# Substitutions in a minibinder against a Thalassospira DUF4269 protein

The target is a DUF4269 domain-containing protein from Thalassospira. Its binding site combines a stretch of loops with a neighbouring, largely hydrophobic helical surface, and has charged residues around its edges.

Target sequence: MLGRHQVLESLAAYDPEVVGTLPLAIGTPESDIDILCRVSDLAAFDAFADERFGGFDGYSRHLRNATRHVAEALVVCFDCEGLPIEIFATNGPTRTQYGFIHMLVEARILSVMGDAFANDVRALKQSGLKTEPVFAKLLGLAGDPYIALAELAELSPSELCERLDVPRN

Starting 65-residue minibinder: MTARERYLALYGGKPPSPDQIRAQEAIIRSLERQLAGSTDPGDRKLLELFIRANRELLAEMRRRR

In silico complex, binder last:
């Protein structure tokens, strides 16, 4: 019933979206499969995750307290035959969550900056840095990398090119 | 970077497991859903490029299975 390939099918009720570095082709051998979920009842989701995924190697979960920017969330982690899985479950449509917004703006930056930049991202991720700090470091962004990248997601395509000092087209 | 180069970077040339194949298929399905729900022409173009890149990687993985 809980076959290895049924993780996303098991999450169907929770508006699942795969995000992170693997969809963006900047993954490393250490990359997780990151899945965002929309969950209004975290206690019910915790019980569900425990039942469905609790038998996987490395199973853990933790509650993240709400911040001014991010609602309370449950993070579920486990290993699926050498594929590390991370599920981020919180209230609100998955396409409004930081994980989705970050993936979208990172996609835009990769498109504008090209293959040399993508190679730099992969190299720095291999040193152990998280993705958003890597983007912020390579782009020279000040402050909290997660907030700084979310702010770039608000830019138009031409504004982004100007900010990154790259010709449009 | 070619699909072969991406495969080698991710998997070191080891044959992919059935779960790795299914995960790659799931990534593509997720991107296809994101494309279907996207209206911005620029974002749609990016999603199409990433879908193609991920399909090429999947083809490389299947050749090694």
């Amino acid at each position: 019933m809980l076959g290895r390939h049924q993780v996303l099918e098991s999450l169907a009720a929770y508006d699942p979206e795969v995000v992170g570095t693997l969809p963006l082709a900047i993954g490393t051998p250490e990359s997780d499969i990151d899945i965002l979920c929309r969950v209004s009842d975290l206690a019910a989701f915790d019980a569900f995750a425990d039942e469905r995924f609790g038998g996987f190697d490395g199973y853990s979960r933790h509650l993240r307290n709400a911040t001014r920017h991010v609602a309370e969330a449950l993070v579920v982690c486990f290993d699926c035959e050498g594929l590390p899985i991370e599920i981020f479950a919180t209230n609100g449509p998955t396409r409004t969550q930081y994980g989705f917004i970050h993936m979208l703006v990172e996609a835009r930056i990769l498109s504008v900056m090209g293959d040399a930049f993508a190679n730099d991202v992969r190299a720095l991720k291999q040193s152990g840095l998280k993705t958003e700090p890597v983007f912020a470091k390579l782009l020279g962004l000040a402050g909290d990398p997660y907030i700084a990248l979310a702010e770039l997601a608000e830019l138009s395509p031409s504004e982004l090119c100007e900010r990154l000092d790259v010709p449009r087209n | 970077m070619t699909a072969r180069e991406r495969y080698l970077a991710l998997y070191g040339g080891k044959p992919p497991s059935p779960d790795q194949i299914r995960a790659q298929e799931a990534i593509i399905r997720s991107l296809e859903r994101q494309l279907a729900g996207s209206t911005d022409p620029g974002d749609r173009k990016l999603l199409e490029l990433f879908i193609r890149a991920n399909r090429e990687l999947l083809a490389e993985m299947r050749r090694r299975r």

In the starting design, binder helix 2 lies against target Glu17, Val18 and Pro23. Helix 3 covers target Leu24, Leu104, Ala107 and Arg108, while helix 1 reaches target Gly27 and Thr28. All structures and outcomes here are computational predictions, untested by experiment. Each trial modifies the best design so far and is compared with it.

## Trial 1: S30Y

Variant S30Y is predicted to be a severely compromised binder. Binder Ser30, on helix 2, hydrogen-bonds to target Glu17 and the Val18 backbone. The tyrosine variant cannot be placed reliably, perhaps because the ring disturbs this close polar fit.

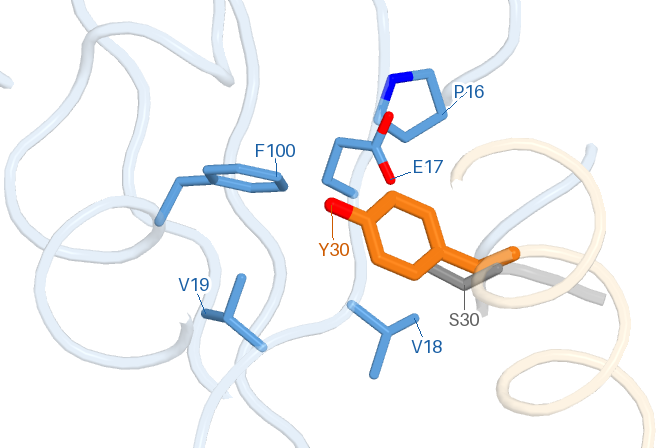
S30Y laid onto the earlier design's pose, with the old side chain gray, the new one orange, and target residues including Glu17, Val18 and Phe100 blue. Here and below, any dashes link polar atoms that lie close in one sampled model; some don't hold up in repeat predictions, and the text doesn't count them.

## Trial 2: L46E

Carrying L46E, the binder is expected to attach less firmly. Binder Leu46, on helix 3, rests against target Ala107 and Arg108. Glutamate could in principle pair with the arginine, but no dependable binding mode emerges. Burying a charge against the alanine may cost too much.

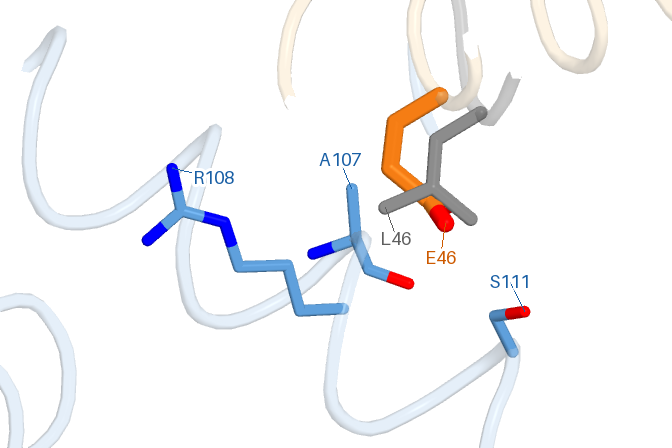
L46E beside target Ala107, Arg108 and Ser111.

## Trial 3: R22I/N54Y

The pair R22I/N54Y gives a much looser predicted binder than the best design so far. Binder Arg22 only grazes target Arg4, whereas binder Asn54 hydrogen-bonds to the backbone of target Pro23. The variant's placement is uncertain. Loss of that bond is a plausible cause, although the two substitutions are not separated here.

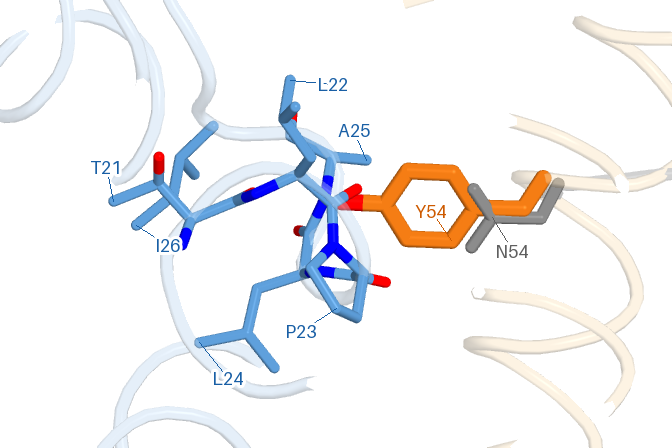
N54Y laid onto the earlier design's pose, near target Leu22, Pro23 and Leu24.

## Trial 4: A23H

Were the binder to take on A23H, the predicted result would be weaker binding. Binder Ala23, on helix 2, lightly brushes target Ile33 and Leu83. Histidine leaves the complex poorly defined, suggesting that a larger, polar ring does not suit this hydrophobic spot.

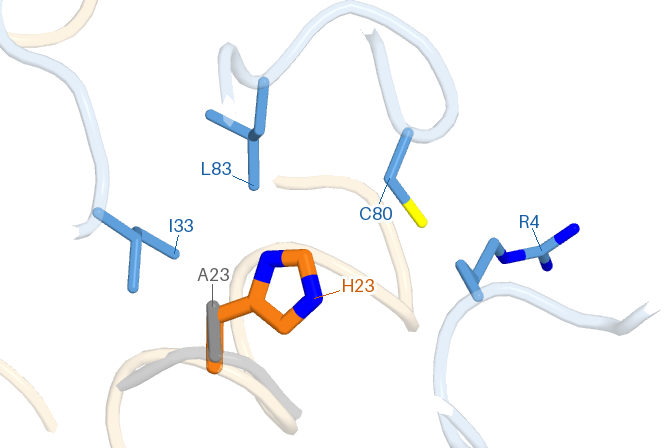
A23H among target Arg4, Ile33, Cys80 and Leu83.

## Trial 5: L46A

Variant L46A is modelled as a greatly improved binder and is carried forward. Alanine keeps the contact with target Ala107 but gives up that with Arg108. Binder Leu49 now meets target Ser111 and binder Phe50 reaches target Leu110, although binder Gln34 loses its hydrogen bond to target Glu17. The smaller side chain probably lets helix 3 settle better against the target helix.

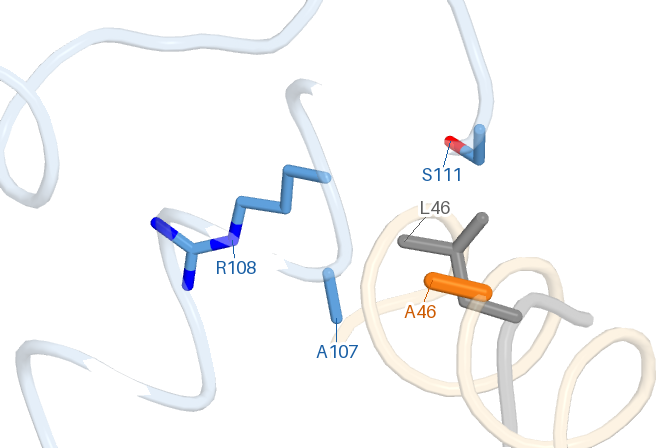
L46A facing target Ala107, Arg108 and Ser111.

## Trial 6: L10D

With L10D, the binder is predicted to hold the target less firmly. Binder Leu10, on helix 1, lies against target Leu22, Gly27 and Thr28, whereas aspartate only skims this loop. A short, charged side chain seems unable to replace leucine's nonpolar packing.

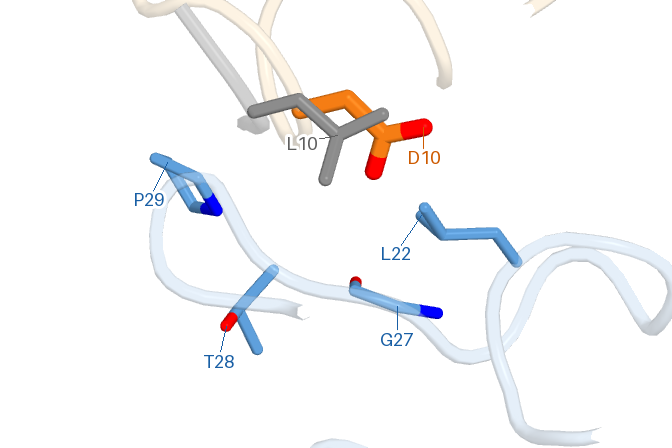
L10D beside target Leu22, Gly27, Thr28 and Pro29.

## Trial 7: D19H/S30T

D19H/S30T is evaluated next, and the computed binding is far looser. Binder His19 replaces a like-charge approach to target Glu81 with a hydrogen bond and packing. Binder Ala23 gains contact with target Arg4, and binder Gln34 bonds to target Glu17 again. However, binder Thr30 touches target Val18 without serine's hydrogen bond to its backbone. That loss may outweigh the gains, though neither substitution is tested alone.

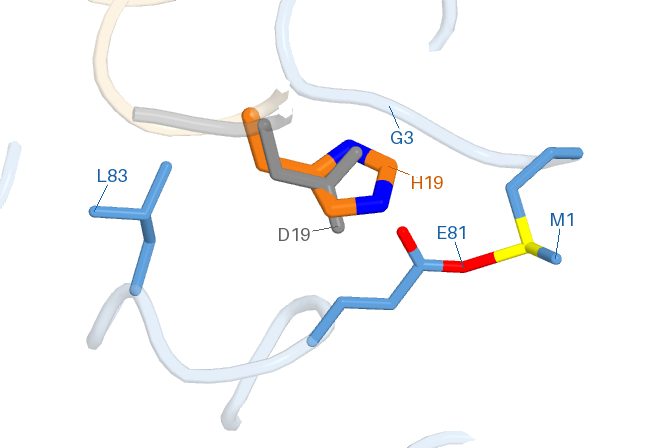
D19H near target Met1, Glu81 and Leu83.

## Trial 8: N54F

Adopting N54F would bring a large predicted loss of binding. Phenylalanine cannot reproduce the hydrogen bond from binder Asn54 to the target Pro23 backbone, and the variant has no reliable placement. Together with trial 3, this suggests that the position needs a compact hydrogen-bond donor.

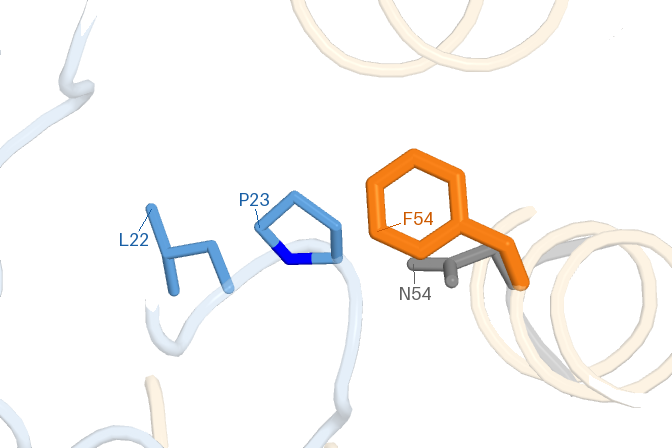
N54F next to target Leu22 and Pro23.

## Trial 9: L10T/R29T

Variant L10T/R29T behaves in the prediction as a compromised binder. Binder position 29 makes no consistent target contact as either residue. Binder Thr10 only brushes target Leu22, Gly27, Thr28 and Pro29, so reduced packing on this loop is the likelier cause, as with aspartate.

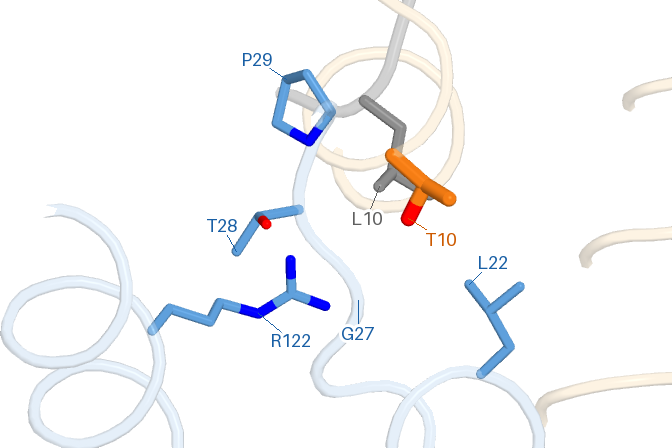
L10T with target Leu22, Gly27, Thr28, Pro29 and Arg122.

## Trial 10: A26M/D43S

Carrying A26M/D43S, the binder is expected to attach more firmly, and both substitutions join L46A. Binder Met26 packs against target Leu8, which alanine scarcely reaches. Binder Ser43 gives up aspartate's packing on target Leu104 and salt bridge to Arg108, but binder Leu47 and Ala46, respectively, now contact those residues. The gain could reflect the added hydrophobic reach, a reseating of helix 3, or both.

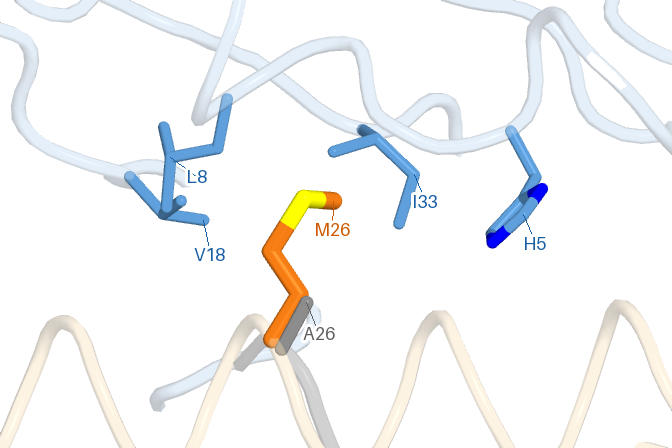
A26M among target His5, Leu8, Val18 and Ile33.

## Trial 11: F50V

The substitution F50V yields a looser predicted binder than the best design so far. Binder Phe50 spans target Leu24 and Ala25 in the loop and Ala107 and Leu110 on the helix. Valine makes only glancing contacts and is probably too short to fill this hydrophobic space.

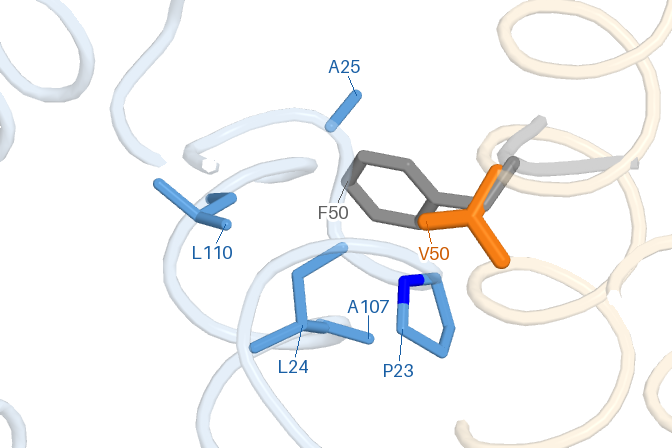
F50V with target Pro23, Leu24, Ala25, Ala107 and Leu110.

## Trial 12: S30Y

Were the binder now to take on S30Y, a large loss of binding would be expected. Binder Ser30 still sits against target Val18 and bonds to its backbone, and tyrosine again leaves the binding mode unresolved. The substitutions retained since trial 1 do not appear to ease the ring's fit.

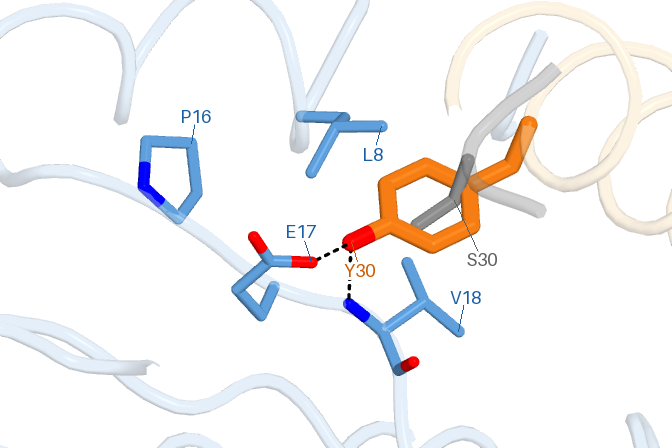
S30Y near target Leu8, Pro16, Glu17 and Val18.

## Trial 13: S43W

Variant S43W is computed to be a badly compromised binder. Where binder Ser43 makes little contact, tryptophan covers target Leu104, Ala107 and Arg108, and binder Asp40 gains a salt bridge to that arginine. However, packing is lost between binder Arg6 and target Ala25 and between binder Ala46 and target Arg108, as is the bond from the binder Arg33 backbone to target Arg95. The bulky ring may shift the whole binder.

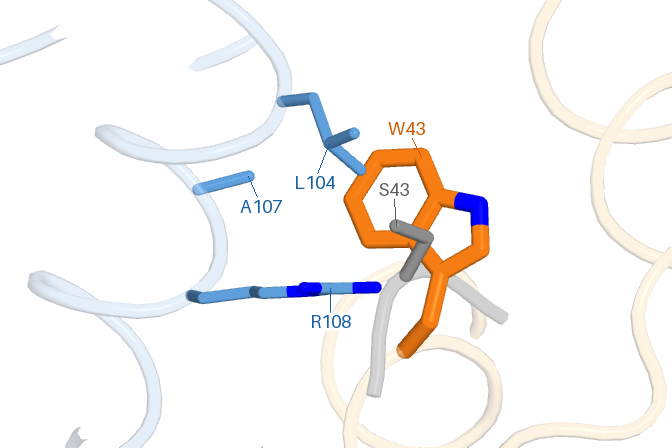
S43W facing target Leu104, Ala107 and Arg108.

## Trial 14: D19A

With D19A, the binder is predicted to attach more firmly, and the substitution is kept. Binder Asp19, on helix 2, touches target Met1 but sits close to the negative charge of target Glu81. Alanine rests against that glutamate, which also gains a salt bridge from binder Arg22. Relief of charge repulsion is the likely explanation.

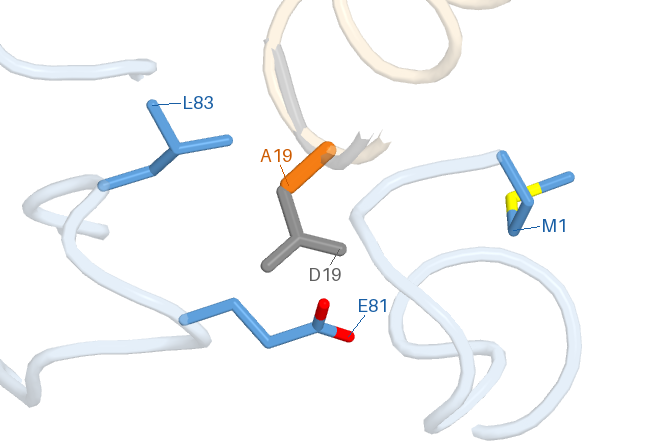
D19A beside target Met1, Glu81 and Leu83.

## Trial 15: S30Y

Evaluated on the design containing Ala19, S30Y gives a looser predicted binder. This time the tyrosine has a defined position, contacting target Leu8 and Val18 and hydrogen-bonding to Glu17 and the Val18 backbone. Binder Gln34 loses its bonds to those same two partners, and the binder Arg33 backbone loses target Arg95. Tyrosine thus seems to fit at its neighbours' expense.

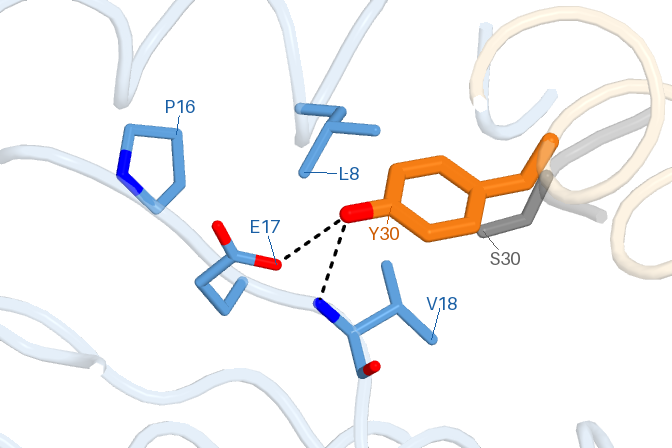
S30Y with the old binder laid onto the new pose, near target Leu8, Pro16, Glu17 and Val18.

## Trial 16: Q34E/L47I

Taking on Q34E/L47I would reduce predicted binding. Binder position 47 contacts target Leu104 as either residue. Binder Glu34 stays against target Phe100 and forms a salt bridge with Arg95, but lacks glutamine's hydrogen bonds to target Glu17 and Val18 and puts a like charge near Glu17. The binder Arg33 backbone also loses its bond to target Arg95. Replacing the amide donor with an acid is the more probable cause, though it is not isolated.

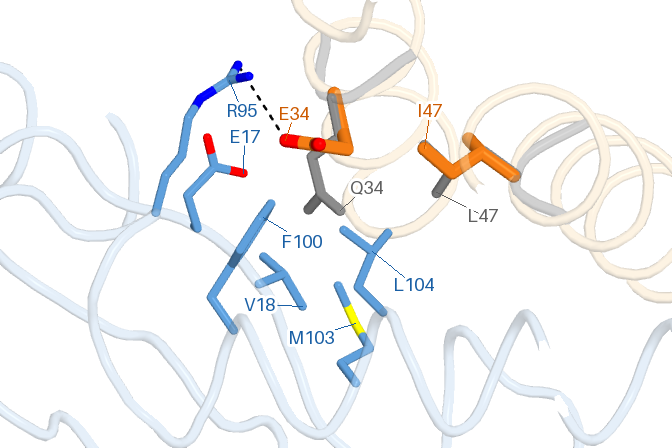
Q34E/L47I with target Glu17, Val18, Arg95, Phe100 and Leu104.

## Trial 17: L31E/A46M

Variant L31E/A46M is modelled as a much poorer binder. Binder position 31 still touches target Pro23, and position 46 still touches target Ala107 and Arg108. Yet binder Ser30 and Gln34 lose their bonds to the target Val18 backbone, and binder Arg33 its bond to target Arg95. A charge against the proline, renewed bulk at position 46, or both may displace helix 2.

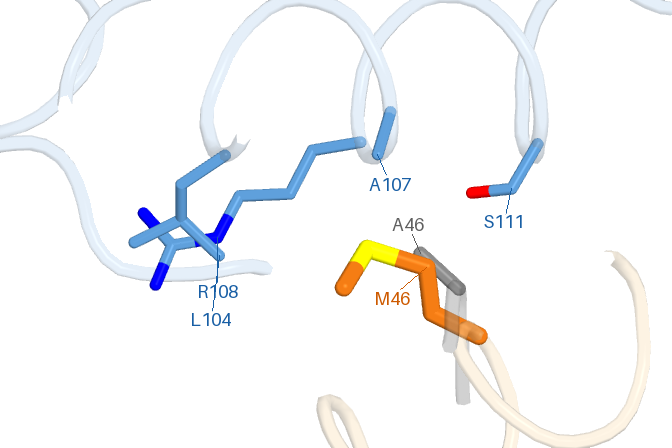
A46M beside target Leu104, Ala107, Arg108 and Ser111.

## D19A/A26M/D43S/L46A and the target's preferences

The best design overall carries D19A/A26M/D43S/L46A. It is predicted to bind far better than the starting design, and its interface is modelled with confidence.

Final sequence: MTARERYLALYGGKPPSPAQIRAQEMIIRSLERQLAGSTDPGSRKALELFIRANRELLAEMRRRR

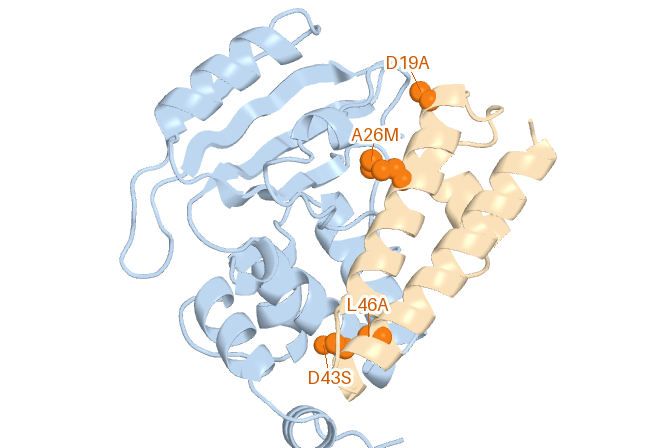
The whole final complex, with the target pale blue, the binder pale orange and the side chains that differ from the start as orange spheres.

The predictions favor a binder that anchors to the target's loop backbone through compact polar side chains. Binder Ser30 and Gln34 bond to target Val18, with Gln34 also reaching target Glu17, and binder Asn54 bonds to target Pro23. Hydrophobic packing surrounds these bonds: binder Phe50 bridges the target's loop and helix, Leu10 covers target Thr28, and binder Ile27 and Leu31 rest on target Pro23. Binder Met26 extends this packing to target Leu8, Val18 and Ile33, although its benefit is seen only together with Ser43.

Small side chains are favored at binder positions 43 and 46, facing the target helix, and alanine is preferred to the alternatives tried at 19 and 23. The predictions disfavor aromatic rings at binder positions 30, 43 and 54, shorter side chains at 10 and 50, and acidic residues beside target Glu17, Glu81 or Ala107. They also disfavor added local contacts that come at the cost of the hydrogen bonds along binder helix 2.